# Reshaping an antibody Fv against a ParE-like toxin domain

Our target is a bacterial ParE-like toxin domain-containing protein: MKYRATPDFWYHYRQLPNEIQELADRCYELLKQDSRYPSLHFKKVGSFWSVRIGVHYRALAVEENEDIVWFWIGTHAEYDQLLRGS

We start from this Fv, its heavy (H:) and light (L:) chains each numbered sequentially: VH: QVQLQQSGPRLVRPSQTLSLTCAISGDSVTSSLDAISWIRQSPSRGLEWLGRTYIKISGLNDYAVSVKSRITVNPDTSRNQFTLQLNSVTPEDTALYYCARTKFNPQSPSTLYLQYWGQGTLVTVSS VL: QSALTQPASVSGSPGQSITISCTGTSSDIGRYNYVNWYQQHPDKAPKVLLYEVSKRPSGVSSRFSGSKSGNTASLTISGLQAEDQADYHCSSFAISNPLVFGGGTKLTVL

Modelled complex:
């Protein structure tokens, strides 16, 4: 299982405050070390994989050919809207 | 074979809303990251990406900064169609409008690799 | 103004090789490998020639090749043919805008 990110993920990432970008970087390193690390809440939700980036942020991925492909990162409120609409 | 068929009015008055529809046929959507983009082309600005929506992910849209305040792209999944709306148009919005589709490929994970294009719709904005 | 800079026109004779440049910044072409090239004949929609700098879709001639160095991507057309006469557009992912295009290059085959 490999973790990959789309250009779209990086576009959304760049919209975040700098300190949240740094937190996301640390969360990614933890995810690579141990996907079960408790604060990450790495889990499948509907057709997506989800990870927690601190209290107020979330990231989403899809699984394609056993790779996890990150395509979005944003606020918990935006995340809730995306999950209700999908 | 994937086909994108465009429709919509070709003349719009200033301050009105431009509305164009793109209908997809010929292939099923197989990835959650398959996307539709809208692009326009004019002699003065060349090709200009306007926005993108994911075919299977409702509510996730990205728009170009230049039009973000005026644009909406809406899916109609029951009819396999996507509608561009551009509000408050001016003559500077006169252009040839295209829709284009990305079939997502994990080996090349760009959702803005525009593989299939519609035929184009020339929209004139004038009184 | 286009975010990426292309020459307005280039020309070549049948059988020659020509190169079309596409120059951006360290925030787009210099940072990412998501450069695409499109060919557009008169009154037709663009057609993709290359993606990810140098990859060719099925059905695109090996006469079309791509590369990048620093902030500049290049499309090279070898064995130039009359039907290559068209407009050529580059595009790239950019940090500030998910997709930006070059201004386009008109290729004339003499």
């Amino acid at each position: 299982m490999k973790y990959r990110a789309t250009p779209d993920f990086w576009y959304h990432y760049r919209q975040l405050p700098n300190e949240i970008q740094e937190l996301a970087d640390r969360c990614y390193e933890l995810l690579k070390q141990d996907s079960r690390y408790p604060s990450l809440h790495f889990k499948k939700v509907g057709s997506f994989w989800s990870v927690r980036i601190g209290v107020h942020y979330r990231a989403l991925a899809v699984e394609e050919n056993e790779d996890i492909v990150w395509f979005w990162i944003g606020t918990h409120a935006e995340y809730d809207q995306l999950l209700r609409g999908s | 074979q994937v086909q994108l068929q465009q429709s919509g009015p070709r003349l719009v008055r200033p301050s009105q809303t431009l509305s164009l529809t793109c209908a997809i046929s010929g292939d099923s959507v197989t990835s959650s990251l398959d996307a539709i983009s809208w692009i326009r082309q004019s002699p003065s600005r060349g090709l200009e990406w306007l926005g993108r929506t994911y075919i299977k992910i409702s509510g996730l849209n990205d728009y170009a900064v230049s039009v973000k305040s005026r644009i909406t792209v809406n899916p109609d999944t029951s009819r396999n169609q996507f509608t561009l709306q551009l509000n408050s148009v001016t003559p500077e919005d006169t252009a040839l409008y295209y829709c284009a589709r990305t079939k997502f490929n994990p080996q090349s994970p760009s959702t803005l690799y525009l593989q299939y294009w519609g035929q184009g719709t020339l929209v004139t904005v004038s009184s | 103004q286009s975010a990426l800079t292309q020459p307005a026109s280039v020309s070549g004779s049948p059988g020659q090789s020509i190169t079309i440049s596409c120059t951006g910044t360290s925030s787009d072409i210099g940072r990412y490998n998501y450069v695409n090239w499109y060919q557009q004949h008169p009154d037709k929609a663009p057609k993709v020639l290359l993606y990810e700098v140098s990859k060719r879709p099925s059905g695109v001639s090996s006469r079309f090749s791509g590369s990048k160095s620093g902030n500049t991507a290049s499309l090279t057309i070898s064995g130039l043919q009359a039907e290559d006469q068209a407009d050529y557009h580059c595009s790239s992912f950019a940090i500030s805008n998910p997709l930006v295009f070059g201004g386009g290059t008109k290729l004339t085959v003499l």

Every structure and binding outcome here is a computational prediction, and none has been measured.

## H:Y54H

Were the binder to take on H:Y54H, the predicted result would be a loss of binding. H:Tyr54, in CDR-H2, hydrogen bonds to the target's Asp8 (target residues carry no prefix). Histidine makes no steady contact, probably because it has a shorter reach. We keep the starting sequence as our working design.

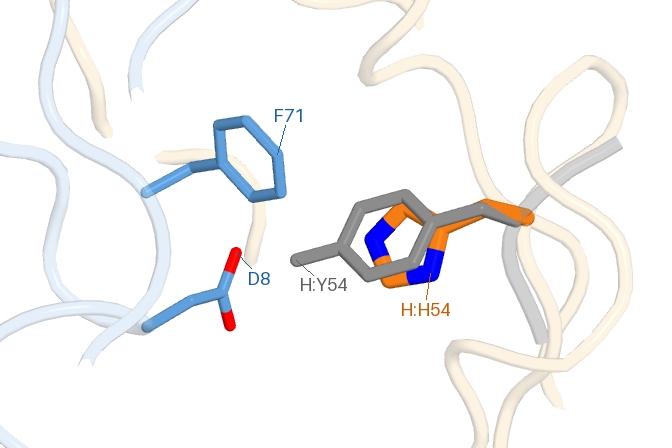
H:Y54H beside target Asp8 and Phe71, with the old side chain gray, the new one orange and target residues blue. The close-ups each come from a single predicted structure, whose polar contacts are dashed; some don't hold up in repeat predictions, and the text doesn't count them.

## H:Y54H + H:P106A + H:Q107S

This variant is predicted to enhance affinity. The histidine still gives up the bond to Asp8. In CDR-H3, H:Ala106 loses the proline's close fit against Glu64, and the backbone hydrogen bond to Arg4 moves from H:Pro106 to H:Ser107. The backbone of L:Ile95 also gains a bond to Gln15.

Since the histidine alone hurts, we suspect the CDR-H3 swaps, perhaps because the loop can settle differently without proline. All three swaps enter the working design.

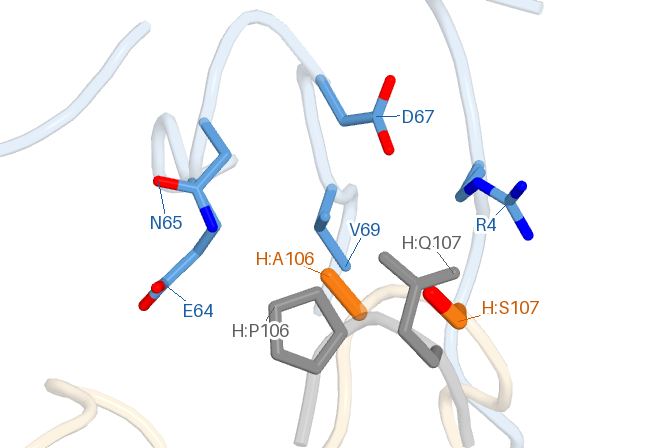
H:P106A + H:Q107S near target Arg4, Glu64 and Asp67.

## H:S32M + H:H54Y

After H:S32M + H:H54Y, modelled binding improves. In CDR-H1, H:Ser32 only grazes Val62 and Glu64, whereas the longer, nonpolar methionine lies against Phe48 and Val62. The restored H:Tyr54 bonds to Asp8 again and leans on Phe71. Both swaps plausibly help by covering hydrophobic surface, and we carry both forward.

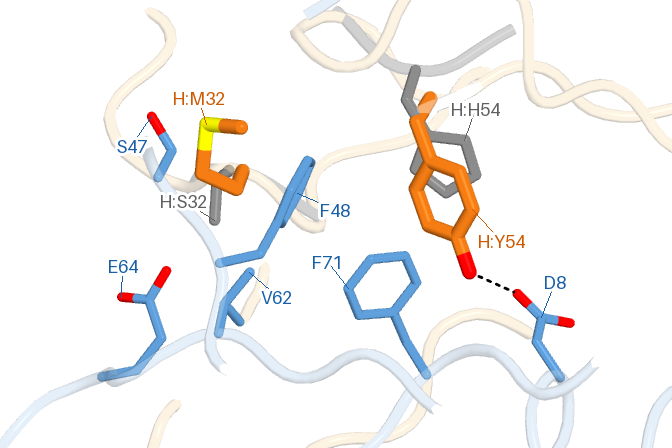
H:S32M + H:H54Y with target Asp8, Phe48, Val62 and Phe71.

## H:R52K + H:I57Q + L:I95A

This variant is expected to bind less tightly than the working design. Lysine preserves the salt bridge that H:Arg52 makes to Asp8. Further along CDR-H2, glutamine keeps H:Ile57's contact with Phe48 but loses Phe71. In CDR-L3, L:Ala95 retains the backbone bond to Gln15 but no longer rests against Arg14. Reduced nonpolar contact is a likely cause, though we cannot single out a swap. We adopt none.

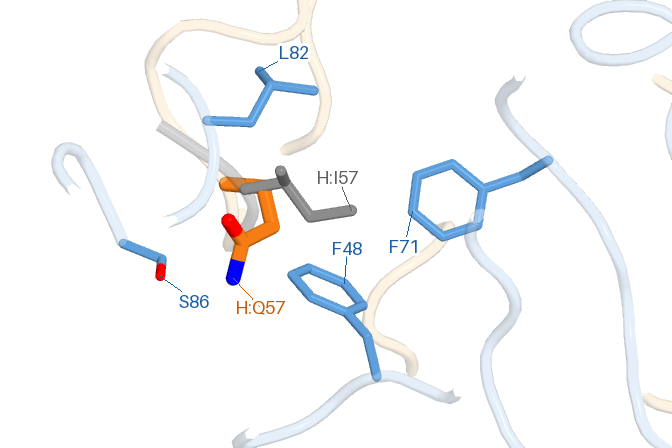
H:I57Q among target Phe48, Phe71 and Leu82.

## H:M32S + H:T111S + L:N97T

With these swaps, the complex is predicted to form less readily. Returning to H:Ser32 gives up the methionine's fit against Phe48 and Val62. In CDR-H3, H:Thr111 touches Thr6 and hydrogen bonds to Asp8; serine holds neither, suggesting that threonine's methyl helps position its hydroxyl. L:Thr97, like the asparagine, only brushes Tyr11. The heavy-chain losses look the likelier explanation, and the working design stands.

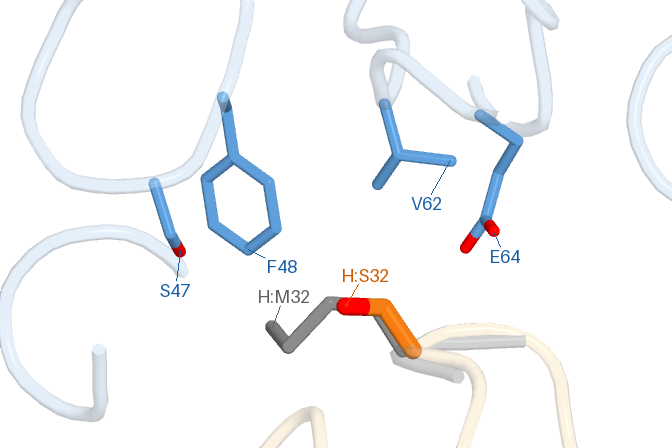
H:M32S facing target Phe48, Val62 and Glu64.

## L:N97G

Were we to make L:N97G, we would expect essentially no change in binding. Asparagine and glycine alike only skim Tyr11, so this CDR-L3 side chain seems to contribute little. Elsewhere, contacts with Pro7 appear while others with Thr6 and Gln15 fade. We keep the asparagine.

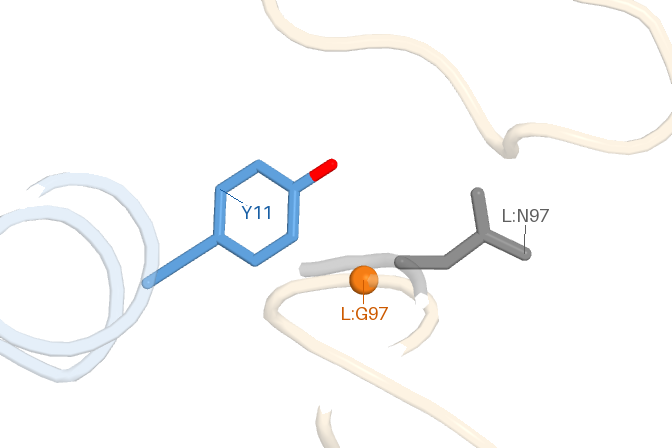
L:N97G next to target Tyr11.

## H:S107Q + L:I95P

This pair is predicted to preserve affinity. In the working design, H:Ala106 now supplies the backbone bond to Arg4, and H:Ser107 hardly meets the target; glutamine is similarly peripheral. L:Pro95 still sits against Arg14 but loses the bond to Gln15, as we might expect of a residue with no backbone NH. L:Tyr34 lets go of Trp10, while new contacts with Pro7, Asp8 and Tyr11 may compensate. Neither swap is kept.

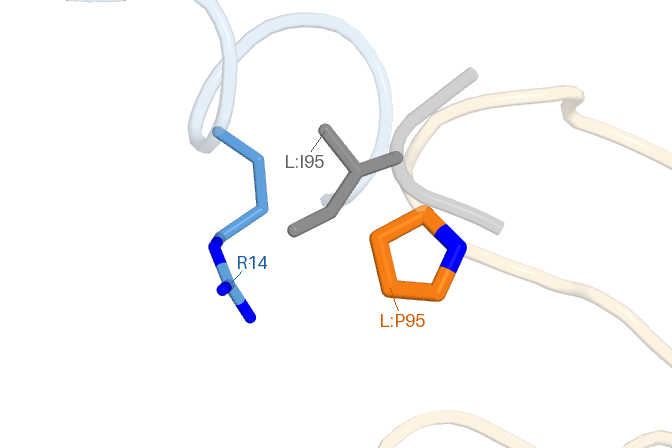
L:I95P alongside target Arg14.

## H:Y54G

After H:Y54G, computed binding deteriorates sharply. Here we see the tyrosine's role in isolation: glycine has neither a hydroxyl for Asp8 nor a ring for Phe71, and it makes no lasting contact. It may also loosen CDR-H2. Further away, L:Tyr34 loses its hold on Trp10. The tyrosine stays.

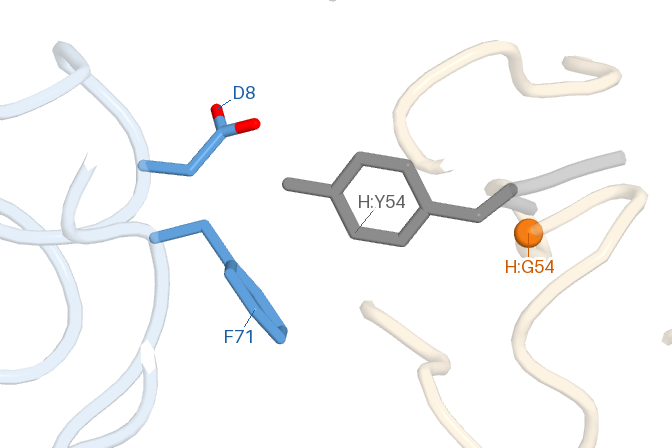
H:Y54G with target Asp8 and Phe71.

## H:S31K + H:Y54R

This variant should, by prediction, bind far less tightly than the working design. Yet look at the charges. H:Lys31 turns the serine's hydrogen bond to Glu64 into a salt bridge, and H:Arg54 forms a salt bridge with Asp8.

The price is the tyrosine's contact with Phe71, along with hydrogen bonds elsewhere to Gly85, His12 and Arg4. Charged groups are costly to remove from water, and these bridges may not repay that cost. Either swap could contribute, and we leave both behind.

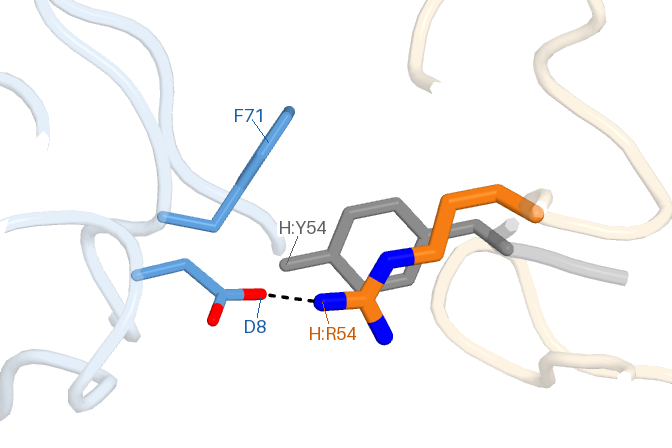
H:Y54R near target Asp8 and Phe71.

## L:I95E

Upon L:I95E, the modelled complex forms about as readily. Glutamate keeps the isoleucine's contact with Arg14 and its backbone bond to Gln15, and adds a salt bridge to Arg14. Why no gain? Water may compete for the charges, or lost contacts with Arg4, Thr6 and Trp10 may offset the bridge. We stay with isoleucine.

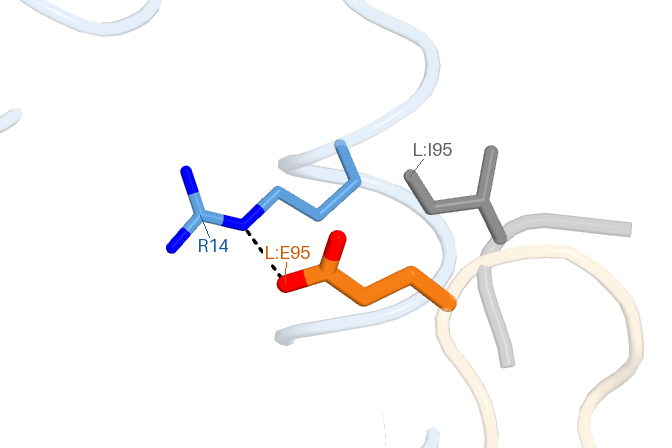
L:I95E beside target Arg14.

## H:S107R + L:I95P

Were the binder to take on this pair, predicted binding would stay about the same. H:Arg107, like the serine, has only a glancing contact with Arg4, so the like charges probably avoid each other. Proline again keeps the contact with Arg14 and gives up the bond to Gln15. Both positions look tolerant of these swaps, and the working design is unchanged.

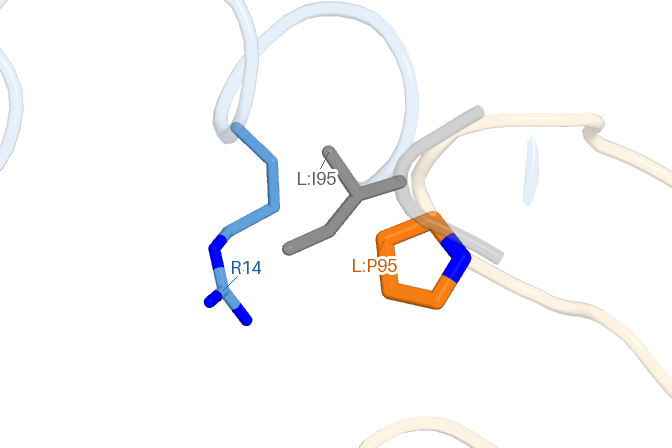
L:I95P with target Arg14.

## H:S58N + H:T111L

This variant is predicted to lower affinity. In CDR-H2, H:Asn58 keeps the serine's hydrogen bond to the Gly85 backbone and fits more closely against that residue. H:Leu111, however, loses the threonine's contact with Thr6 and has no hydroxyl to offer Asp8. That seems the likelier cause, and we take neither swap.

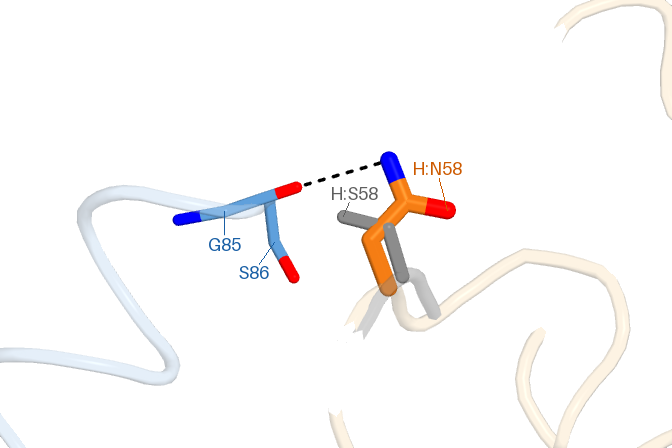
H:S58N by target Gly85 and Ser86.

## H:R52L + H:S107W

After these swaps, predicted binding deteriorates. Leucine cannot replace H:Arg52's salt bridge to Asp8, and H:Trp107 loses even the serine's faint contact with Arg4. The hydrogen bonds from H:Thr111 to Asp8 and from H:Ala106 to Arg4 also disappear. Leaving Asp8 short of partners is a plausible cause, though the bulky tryptophan may also disturb CDR-H3. Both are dropped.

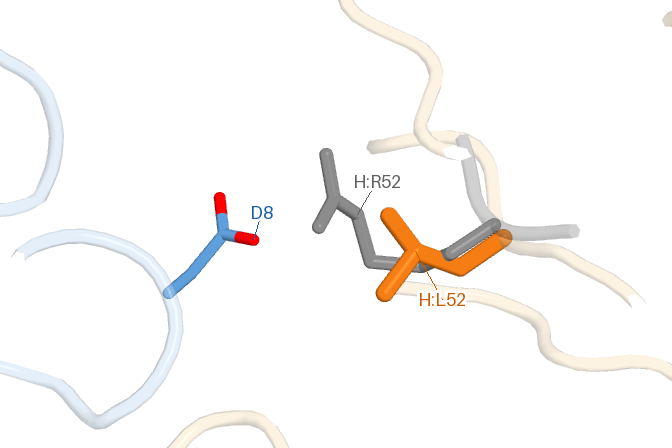
H:R52L opposite target Asp8.

## H:G59A + H:T111L

We expect this variant to bind less tightly than the working design. In CDR-H2, the methyl of H:Ala59 reaches Leu82, which glycine scarcely meets. H:Leu111 this time presses against Asp8, putting a nonpolar group where the carboxylate had a hydrogen bond. Light-chain contacts with Ala5 and Trp10 are lost too. Again a predicted loss accompanies removal of H:Thr111, though we have not seen that swap alone. We keep glycine and threonine.

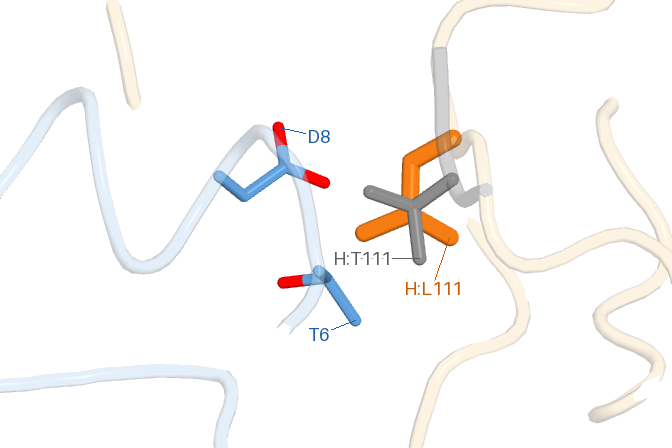
H:T111L near target Thr6 and Asp8.

## H:L112Y

Upon H:L112Y, the complex is predicted to form more readily. H:Leu112, in CDR-H3, only just reaches Asp8. Tyrosine lies against Pro7 and Asp8 and hydrogen bonds to the aspartate. Nearby, H:Ser110 gains contact with Pro7, while H:Thr111 slips off Thr6. A ring tipped with a hydroxyl seems well suited to a spot where a nonpolar proline adjoins an acid. This swap joins the working design.

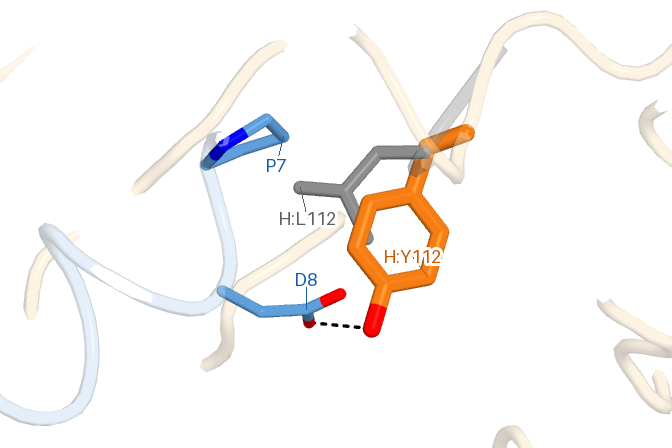
H:L112Y beside target Pro7 and Asp8.

## H:S58R

Were we to add H:S58R, we would expect no real change in binding. The serine's hydrogen bond to the Gly85 backbone goes, and arginine merely brushes that residue. This bond, near the end of the target chain, is apparently worth little. We retain serine.

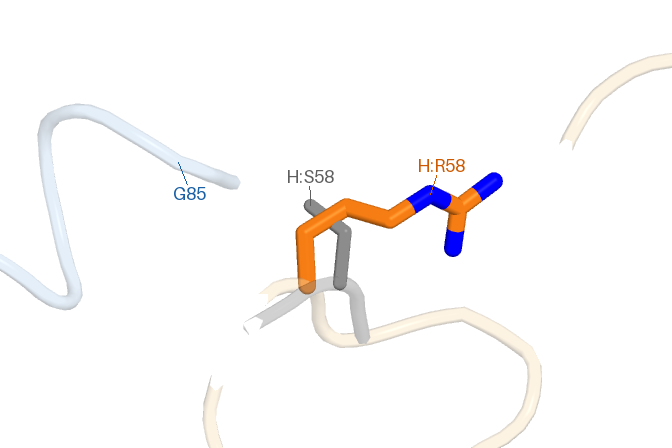
H:S58R next to target Gly85.

## H:S32M + H:P106A + H:Q107S + H:L112Y, taken together

Our best design carries these four swaps and is predicted to bind far better than the start, with a confidently modelled interface.

Here is its sequence: VH: QVQLQQSGPRLVRPSQTLSLTCAISGDSVTSMLDAISWIRQSPSRGLEWLGRTYIKISGLNDYAVSVKSRITVNPDTSRNQFTLQLNSVTPEDTALYYCARTKFNASSPSTYYLQYWGQGTLVTVSS VL: QSALTQPASVSGSPGQSITISCTGTSSDIGRYNYVNWYQQHPDKAPKVLLYEVSKRPSGVSSRFSGSKSGNTASLTISGLQAEDQADYHCSSFAISNPLVFGGGTKLTVL

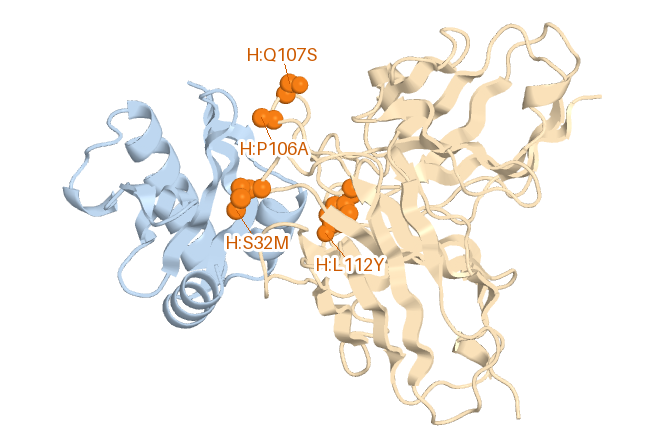
The whole final complex, with the target pale blue, the binder pale orange and side chains that differ from the start as orange spheres.

So what does this target want? First, the predictions favor surrounding Asp8 with polar partners: a positive charge from H:Arg52 and hydroxyls from H:Tyr54, H:Thr111 and H:Tyr112. The tyrosines have the clearest support, since single swaps isolate them, and each combines its hydrogen bond with a nonpolar contact, to Phe71 or Pro7.

Second, they favor hydrophobic side chains over the patch formed by Phe48, Val62, Val69, Phe71 and Leu82. H:Met32 and H:Ile57 have support from combined swaps. H:Leu33, H:Leu60 and H:Phe104 also cover this surface but are untested, as are the light-chain aromatics around Trp10. In CDR-H3, the small H:Ala106 and H:Ser107 appear useful together, although the serine seems replaceable.

Finally, the predictions argue against shrinking H:Tyr54, replacing Asp8's polar partners with leucine, or trading an aromatic contact for extra charge. H:Ser58, L:Ile95 and L:Asn97 accept some swaps without predicted gain. The favored side chains are those that cover the target's nonpolar surface while keeping Asp8 hydrogen bonded.